The starting design is a nanobody against the UPF0225 protein plu2503 of Photorhabdus laumondii subsp. laumondii.

Target sequence: MTELCPCGSGIDFADCCSPYLQNIKFAQTAESLMRSRYSAYVKHNADYLITSWHPDCQAEKWRLDIEQSFIVTQWLGLNVITTEKGENDNEAYVEFSACFLDQKSQDKQLIHERSRFLRIDQHWYYIDGVKPIDGIKPQIGRNSPCPCGSGKKYKKCCG

Starting nanobody: QVQLQESGGGLVQAGGSLRLSCTTSGFTDSIIVESWFRQAPGEEREFVGAIRVRDGKTYYADSVKGRFTISRDNAKNTFYLQMNSLKTEDTAVYYCAAGVFIFFSILSASSFNYWGQGTQVTVSS

A model of the two together, with the target as the first chain:
Amino acid sequence: MTELCPCGSGIDFADCCSPYLQNIKFAQTAESLMRSRYSAYVKHNADYLITSWHPDCQAEKWRLDIEQSFIVTQWLGLNVITTEKGENDNEAYVEFSACFLDQKSQDKQLIHERSRFLRIDQHWYYIDGVKPIDGIKPQIGRNSPCPCGSGKKYKKCCG
Amino acid sequence: QVQLQESGGGLVQAGGSLRLSCTTSGFTDSIIVESWFRQAPGEEREFVGAIRVRDGKTYYADSVKGRFTISRDNAKNTFYLQMNSLKTEDTAVYYCAAGVFIFFSILSASSFNYWGQGTQVTVSS
Repeated sequence: MTELCPCGSGIDFADCCSPYLQNIKFAQTAESLMRSRYSAYVKHNADYLITSWHPDCQAEKWRLDIEQSFIVTQWLGLNVITTEKGENDNEAYVEFSACFLDQKSQDKQLIHERSRFLRIDQHWYYIDGVKPIDGIKPQIGRNSPCPCGSGKKYKKCCG
Repeated sequence: QVQLQESGGGLVQAGGSLRLSCTTSGFTDSIIVESWFRQAPGEEREFVGAIRVRDGKTYYADSVKGRFTISRDNAKNTFYLQMNSLKTEDTAVYYCAAGVFIFFSILSASSFNYWGQGTQVTVSS
């Protein structure tokens, strides 16, 4: 009953992302959609990922590849850095960093991205990623907290 | 650790052809998509094309469709970019890349976790 949500919100999974993954509730902000999609990767929920992808992305065509990736990736953390409103209330951006372990190669990968989300008929969808604003690639000290949000030092997590 | 290395770049006359190779090494079983990007001076890195490892399906940017072909040789852990009918605007540093999960569009550099160091292609008129 006290499992923290993998998305790093600090809230119990049952009260954070679980209702979204079970289709009991729908994300009301781009940030909550981003967090729930990260949790879906951790929980191997391909259906949630595919249905929350913008229809133009045709994510169903990639179902087998998404499912294969679940087997070989171990997610280590998510840190939501900032959110931005787009041109209107139906467009938003979420900048985040995340880290995963490629279980085959044992390589750790740090993702730092700015994701775009669109709202259509009161539902948020992920549509594409854009690069973070140029010139903001942090210099991360080995003993600094890991930017992925794991709570570990960089050298012991993503470094 | 997975490493990618491009080869085959160089100088070629407009209308000519060139074949780039990308050799992958290390433990590569996790790779699900392999791609080529290019970057001209002063520009952002742009998608050229990709191949899905599972079934060999290929994807191309509109600017190269019909002129460029991507293929794989599983036995050699190598994938290729065959460039035909080259134009001066194809001049760029070409990078190969590989991804291990589907998170973003394959057109986005963010979908790729491993990158080569780049090879220069120069197309003269």

The binder's CDR3 lays a hydrophobic stretch, Phe101 to Phe104, against a largely aromatic surface that includes target Tyr41, Trp75 and Phe96. From CDR2, Arg52 and Arg54 form salt bridges with target Asp65, while Tyr59 rests on target Trp62. Numbering is sequential along each chain and follows no antibody scheme.

All structures here are predicted, and changes in binding are computed from them rather than measured. Each mutant carries substitutions in the binder and is compared with the parent sequence, the best design so far.

## Mutant 1

What does Ile102 to Phe do in CDR3?

Result: It is expected to reduce affinity slightly. Phe keeps the backbone hydrogen bond to target Tyr41 and the packing on target Trp53, Trp62 and Ile66. Binder Phe101, however, shifts off target Phe100 and Ile111, so the larger ring may disturb its neighbour.

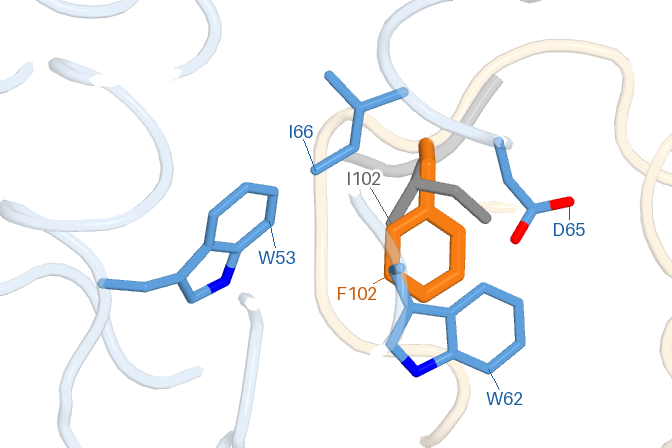
Ile102 to Phe, with the old side chain in gray, the new one in orange, and target Trp53, Trp62, Asp65 and Ile66 in blue. Only one of the repeated predictions is pictured each time, with dashes for its possible hydrogen bonds; the discussion ignores those that don't recur across predictions.

## Mutant 2

How do Phe103 to Ala and Ser110 to His, both in CDR3, fare together?

Result: The prediction is a probable loss of affinity. His110 keeps the hydrogen bond to target Glu113 and reaches target Val130 and Lys131. Ala103 gives up the ring's packing on target Met34, Tyr41 and Phe96, which may outweigh those additions.

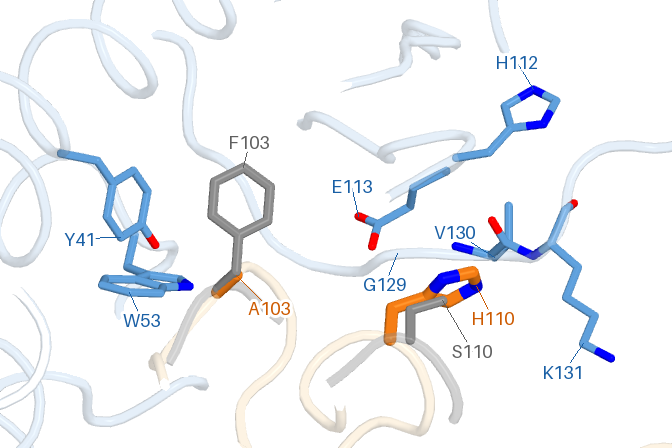
Phe103 to Ala and Ser110 to His, with target Tyr41, Trp53, Glu113, Val130 and Lys131.

## Mutant 3

What follows from Ser108 to Arg and Asn113 to Gln in CDR3?

Result: A slight predicted gain in affinity makes this the parent sequence. Where Ser108 only grazes target Gly129, Arg hydrogen-bonds to that residue's backbone and forms a salt bridge with target Asp128. Gln113 retains target Gln109 and adds target Phe100. Longer reach may help at either position.

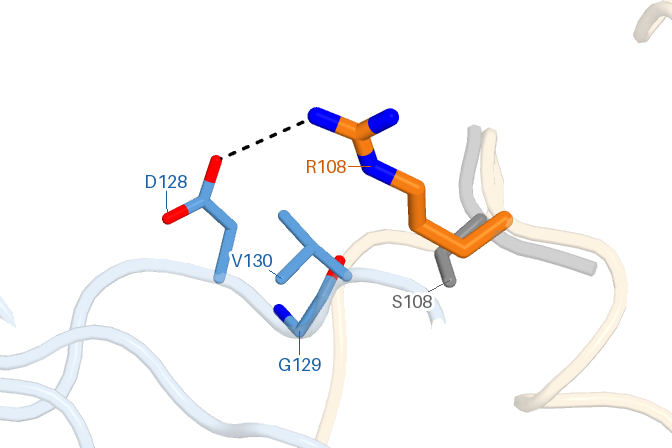
Ser108 to Arg, with target Asp128, Gly129 and Val130.

## Mutant 4

What happens with Ile32 to Tyr in CDR1, Tyr59 to Met in CDR2 and Phe103 to Tyr in CDR3?

Result: The set is expected to reduce affinity. Tyr32 trades target Ser69 for target Trp62, which Met59 still touches, and Tyr103 gains a hydrogen bond to target Ser115 but leaves target Ile111. These exchanges reveal no single cause.

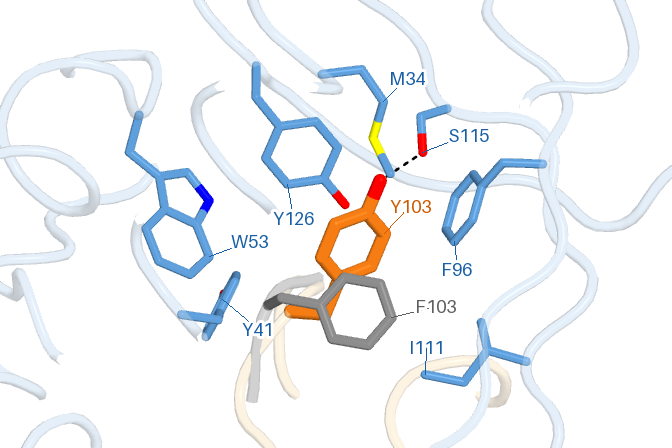
Phe103 to Tyr, with target Tyr41, Phe96, Ile111, Ser115 and Tyr126.

## Mutant 5

How does Phe103 to Ile fare?

Result: A loss of affinity is predicted. Ile stays on target Tyr41 and meets target Trp75, but lacks the ring's contacts with target Phe96 and Ile111. In this version of CDR3, the smaller side chain seems to fill the site less well.

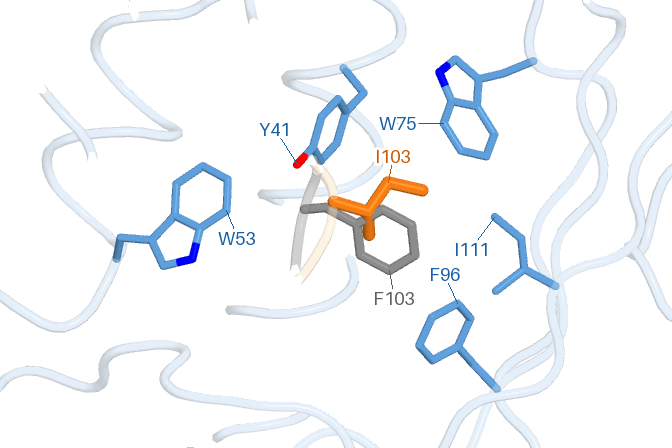
Phe103 to Ile, with target Tyr41, Trp75, Phe96 and Ile111.

## Mutant 6

What comes of Ser30 to Tyr in CDR1, Arg52 to Trp in CDR2 and Phe103 to Ser in CDR3?

Result: Together they are expected to reduce affinity. Tyr30 keeps the hydrogen bond to target Asp102, but neutral Trp52 cannot form the salt bridge to target Asp65, and small, polar Ser103 loses the packing on target Phe96 and Ile111. Either loss could matter.

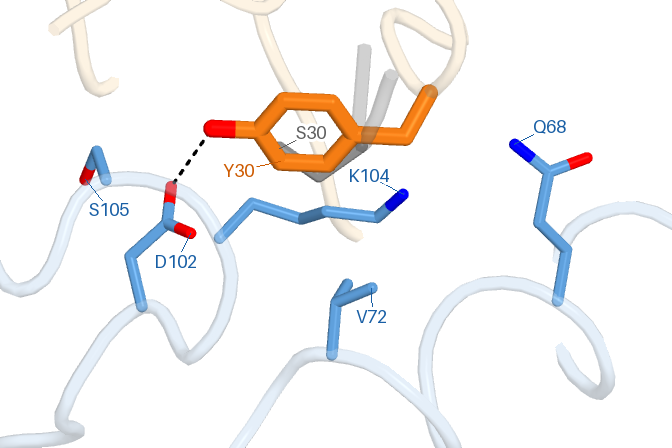
Ser30 to Tyr, with target Gln68, Val72, Asp102 and Lys104.

## Mutant 7

What if Tyr59 to Leu joins Ile106 to Val and Ser110 to Arg in CDR3?

Result: Predicted affinity falls. Val106 still touches target Trp62, and Arg110 replaces a hydrogen bond to target Glu113 with a salt bridge. Leu59 has no stable partner, so losing the tyrosine's contact with target Trp62 is a plausible cost.

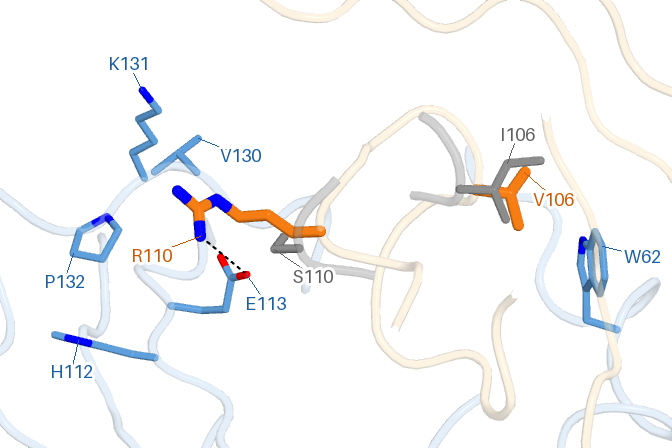
Ile106 to Val and Ser110 to Arg, with target Trp62, Glu113 and Lys131.

## Mutant 8

What is the effect of Arg54 to His in CDR2?

Result: There is a slight predicted loss of affinity. His hydrogen-bonds to target Asp65 but gives up the salt bridge and the packing on target Leu64. A shorter, mostly neutral side chain appears to be only a partial replacement.

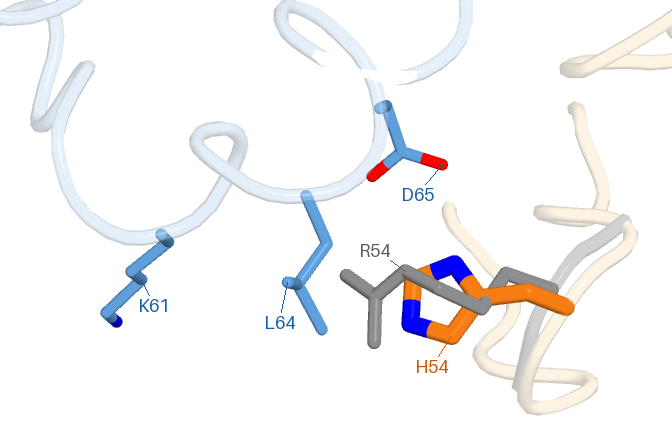
Arg54 to His, with target Lys61, Leu64 and Asp65.

## Mutant 9

How do Tyr59 to Trp and Phe103 to Tyr perform as a pair?

Result: Predicted affinity is essentially unchanged, and the parent sequence stays. Trp59 keeps the contact with target Trp62. Tyr103 retains target Tyr41 and Phe96, trading target Ile111 for a backbone hydrogen bond to target Tyr126. These aromatic exchanges seem tolerated together.

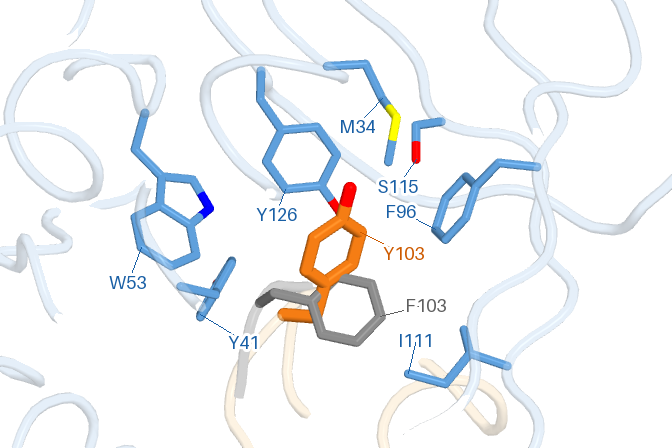
Phe103 to Tyr, with target Tyr41, Phe96, Ile111 and Tyr126.

## Mutant 10

What does Tyr114 to Trp do at the end of CDR3?

Result: It is expected to reduce affinity slightly. Tyr hydrogen-bonds to target Asp102, Ser105 and Asp107, whereas Trp keeps only the bond to Asp107. A hydroxyl can both donate and accept hydrogen bonds, which probably suits this polar patch.

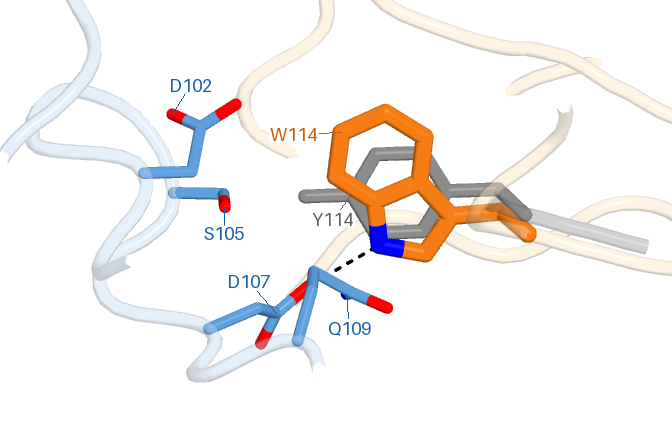
Tyr114 to Trp, with target Asp102, Ser105, Asp107 and Gln109.

## Mutant 11

What follows from Ile32 to Leu in CDR1?

Result: The substitution is expected to enhance affinity slightly and enters the parent sequence. Leu keeps target Asp65 and Ser69 and also reaches target Gln68. Branching farther from the backbone may fit this target helix better.

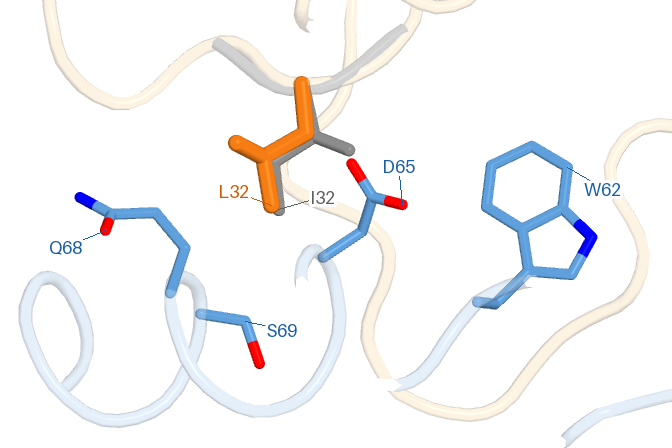
Ile32 to Leu, with target Trp62, Asp65, Gln68 and Ser69.

## Mutant 12

What happens when Val33 to Lys in CDR1 accompanies Ile102 to Phe?

Result: The pair brings a predicted loss of affinity. Lys33 stays on target Trp62, and Phe102 adds packing around it, while binder Ser30 slips off target Val72 and Lys104. The added charge or bulk may unsettle neighbouring contacts.

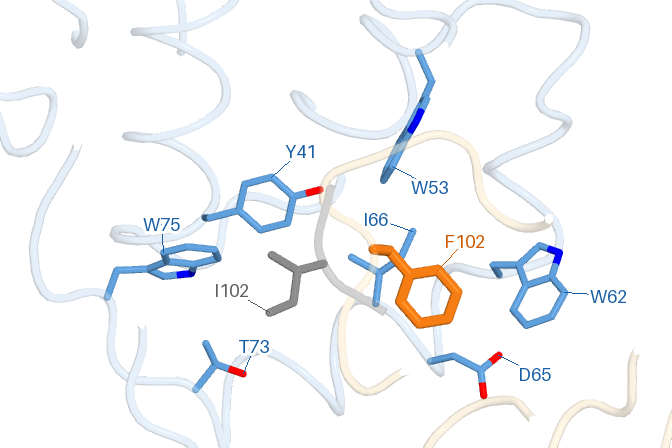
Ile102 to Phe, with target Tyr41, Trp53, Trp62, Asp65 and Ile66.

## Mutant 13

How does Arg54 to Tyr fare?

Result: A large loss of affinity is predicted. Tyr lies against target Leu64 and Asp65 without a salt bridge, and binder Ile102 loses its backbone hydrogen bond to target Tyr41. Since His54 keeps a hydrogen bond and costs little, a polar link to target Asp65 seems important.

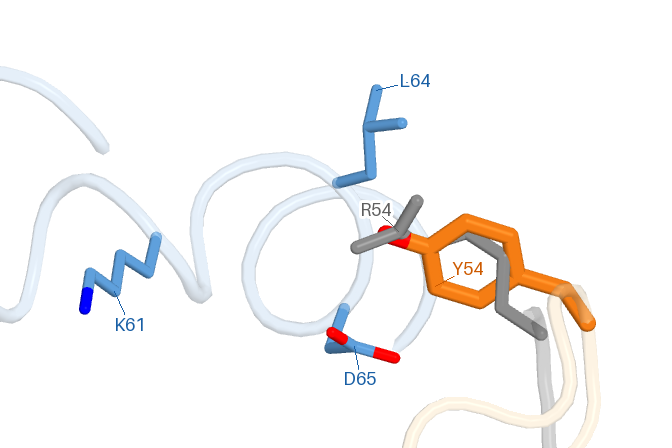
Arg54 to Tyr, with target Lys61, Leu64 and Asp65.

## Mutant 14

What comes of Phe101 to Val, Phe103 to Ile and Phe104 to Ser in CDR3?

Result: The trio is expected to enhance affinity, and this mutant becomes the parent sequence. Phe101 only brushes target Ser69, whereas Val settles on target Phe100. Ile103 keeps target Tyr41 and Ile111 and exchanges target Phe96 for Trp75. Ser104 gives up the ring's packing for a hydrogen bond to target Glu113.

Ile103 alone gives a predicted loss in mutant 5, so its effect appears to depend on its surroundings. Smaller neighbours may let the loop seat differently, but no substitution can take sole credit.

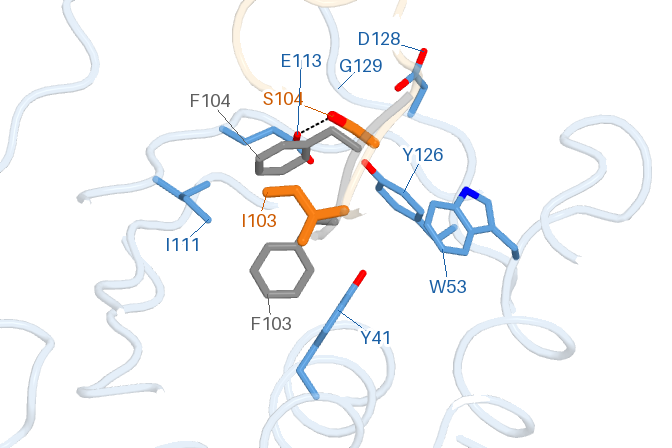
Phe103 to Ile and Phe104 to Ser, with target Tyr41, Ile111, Glu113 and Tyr126.

## Mutant 15

What does Val100 to Ile do in CDR3?

Result: Predicted affinity holds level, and Val is retained. Ile keeps target Phe100 and adds target Asp102, but a nonpolar touch on an acidic residue probably offers little.

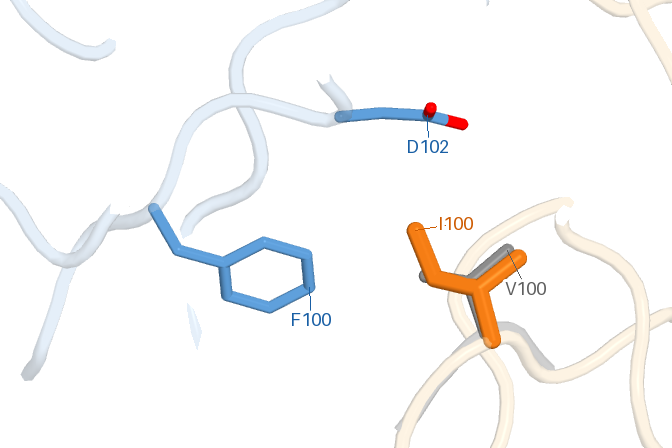
Val100 to Ile, with target Phe100 and Asp102.

## Mutant 16

How do Ile102 to Leu, Ile103 to Phe and Ser105 to Pro combine in CDR3?

Result: They are expected to reduce affinity. Phe103 touches more of the hydrophobic site, including target Met34 and Phe96, but Leu102 leaves target Asp65 and Pro105 loses the backbone hydrogen bond to target Asp128. Proline's rigidity and lack of an amide hydrogen may contribute.

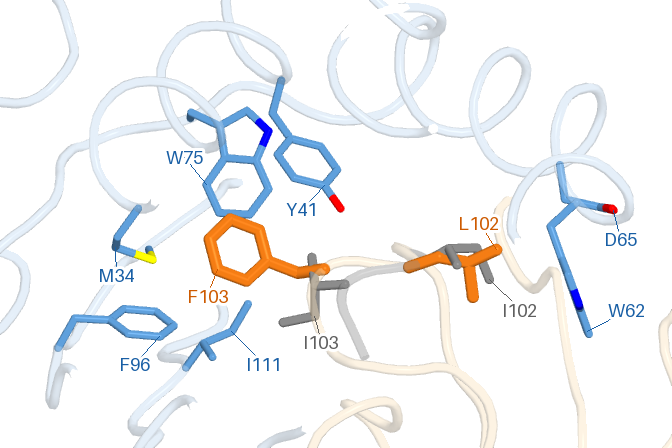
Ile102 to Leu and Ile103 to Phe, with target Met34, Tyr41, Trp62, Asp65 and Phe96.

## Mutant 17

What happens with Val33 to Asp, Tyr59 to Leu and Ser110 to Arg?

Result: The outcome is a predicted loss of affinity. Asp33 and Leu59 both lose their predecessors' packing on target Trp62. Arg110 now touches that ring but drops the hydrogen bond to target Glu113. Poorer hydrophobic cover of the tryptophan is one possible cause.

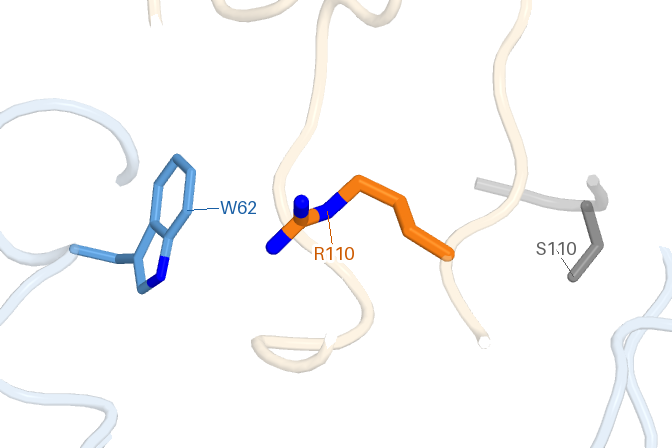
Ser110 to Arg beside target Trp62, with the old binder overlaid on the new pose.

## Mutant 18

What is the effect of Ala109 to Glu in CDR3?

Result: No appreciable change in affinity is predicted, so Ala stays. Glu forms a salt bridge with target Lys131 where Ala has no lasting contact. The cost of stripping water from the charges may cancel the benefit.

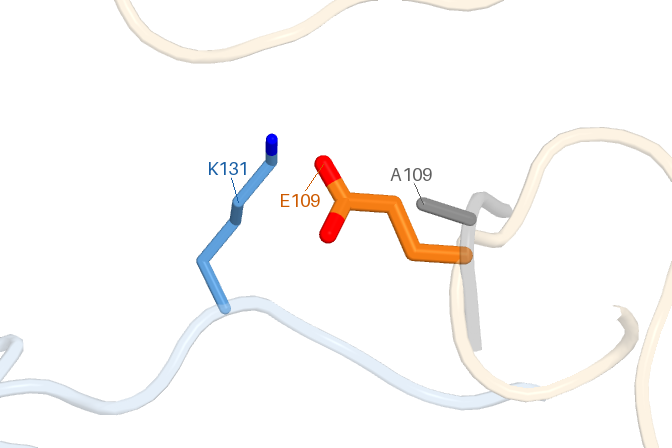
Ala109 to Glu, with target Lys131.

## The final design

Mutant 14 is the best overall, with a large predicted gain in affinity over the start. It carries Ile32 to Leu, Phe101 to Val, Phe103 to Ile, Phe104 to Ser, Ser108 to Arg and Asn113 to Gln.

Final sequence: QVQLQESGGGLVQAGGSLRLSCTTSGFTDSILVESWFRQAPGEEREFVGAIRVRDGKTYYADSVKGRFTISRDNAKNTFYLQMNSLKTEDTAVYYCAAGVVIISSILRASSFQYWGQGTQVTVSS

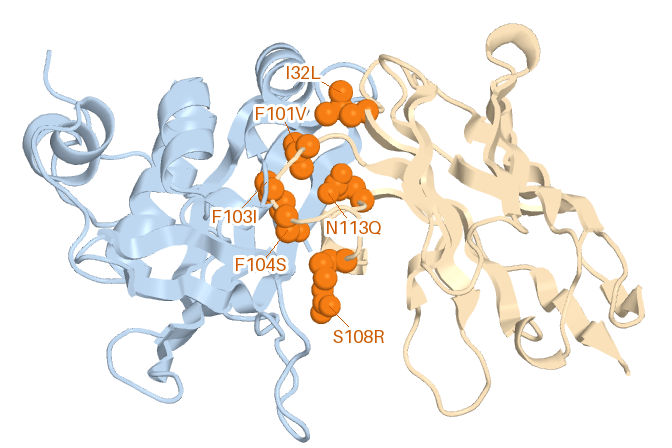
The final complex, with the target in pale blue, the binder in pale orange and side chains that differ from the start as orange spheres.

## What this target wants

The predictions favor a compact hydrophobic stretch in CDR3, with binder Val101, Ile102 and Ile103 meeting target Phe100, Trp62, Tyr41 and Trp75, and a small polar Ser104 facing target Glu113. Positions 101, 103 and 104 are best treated as a set, since Phe is preferred to Ile at 103 when the other two are Phe.

Around this core, they favor binder Arg52 and Arg54 against target Asp65, Val33 and an aromatic residue at 59 against target Trp62, and Tyr114 in the polar patch around target Asp107. Binder Leu32, and Arg108 paired with Gln113, add small predicted gains.

The predictions argue most strongly against losing the polar link from binder position 54 to target Asp65. They also disfavor Phe at binder 102, and combinations with Leu at 59 or a very small residue at 103. Extra contacts, even salt bridges, do not by themselves ensure a predicted gain.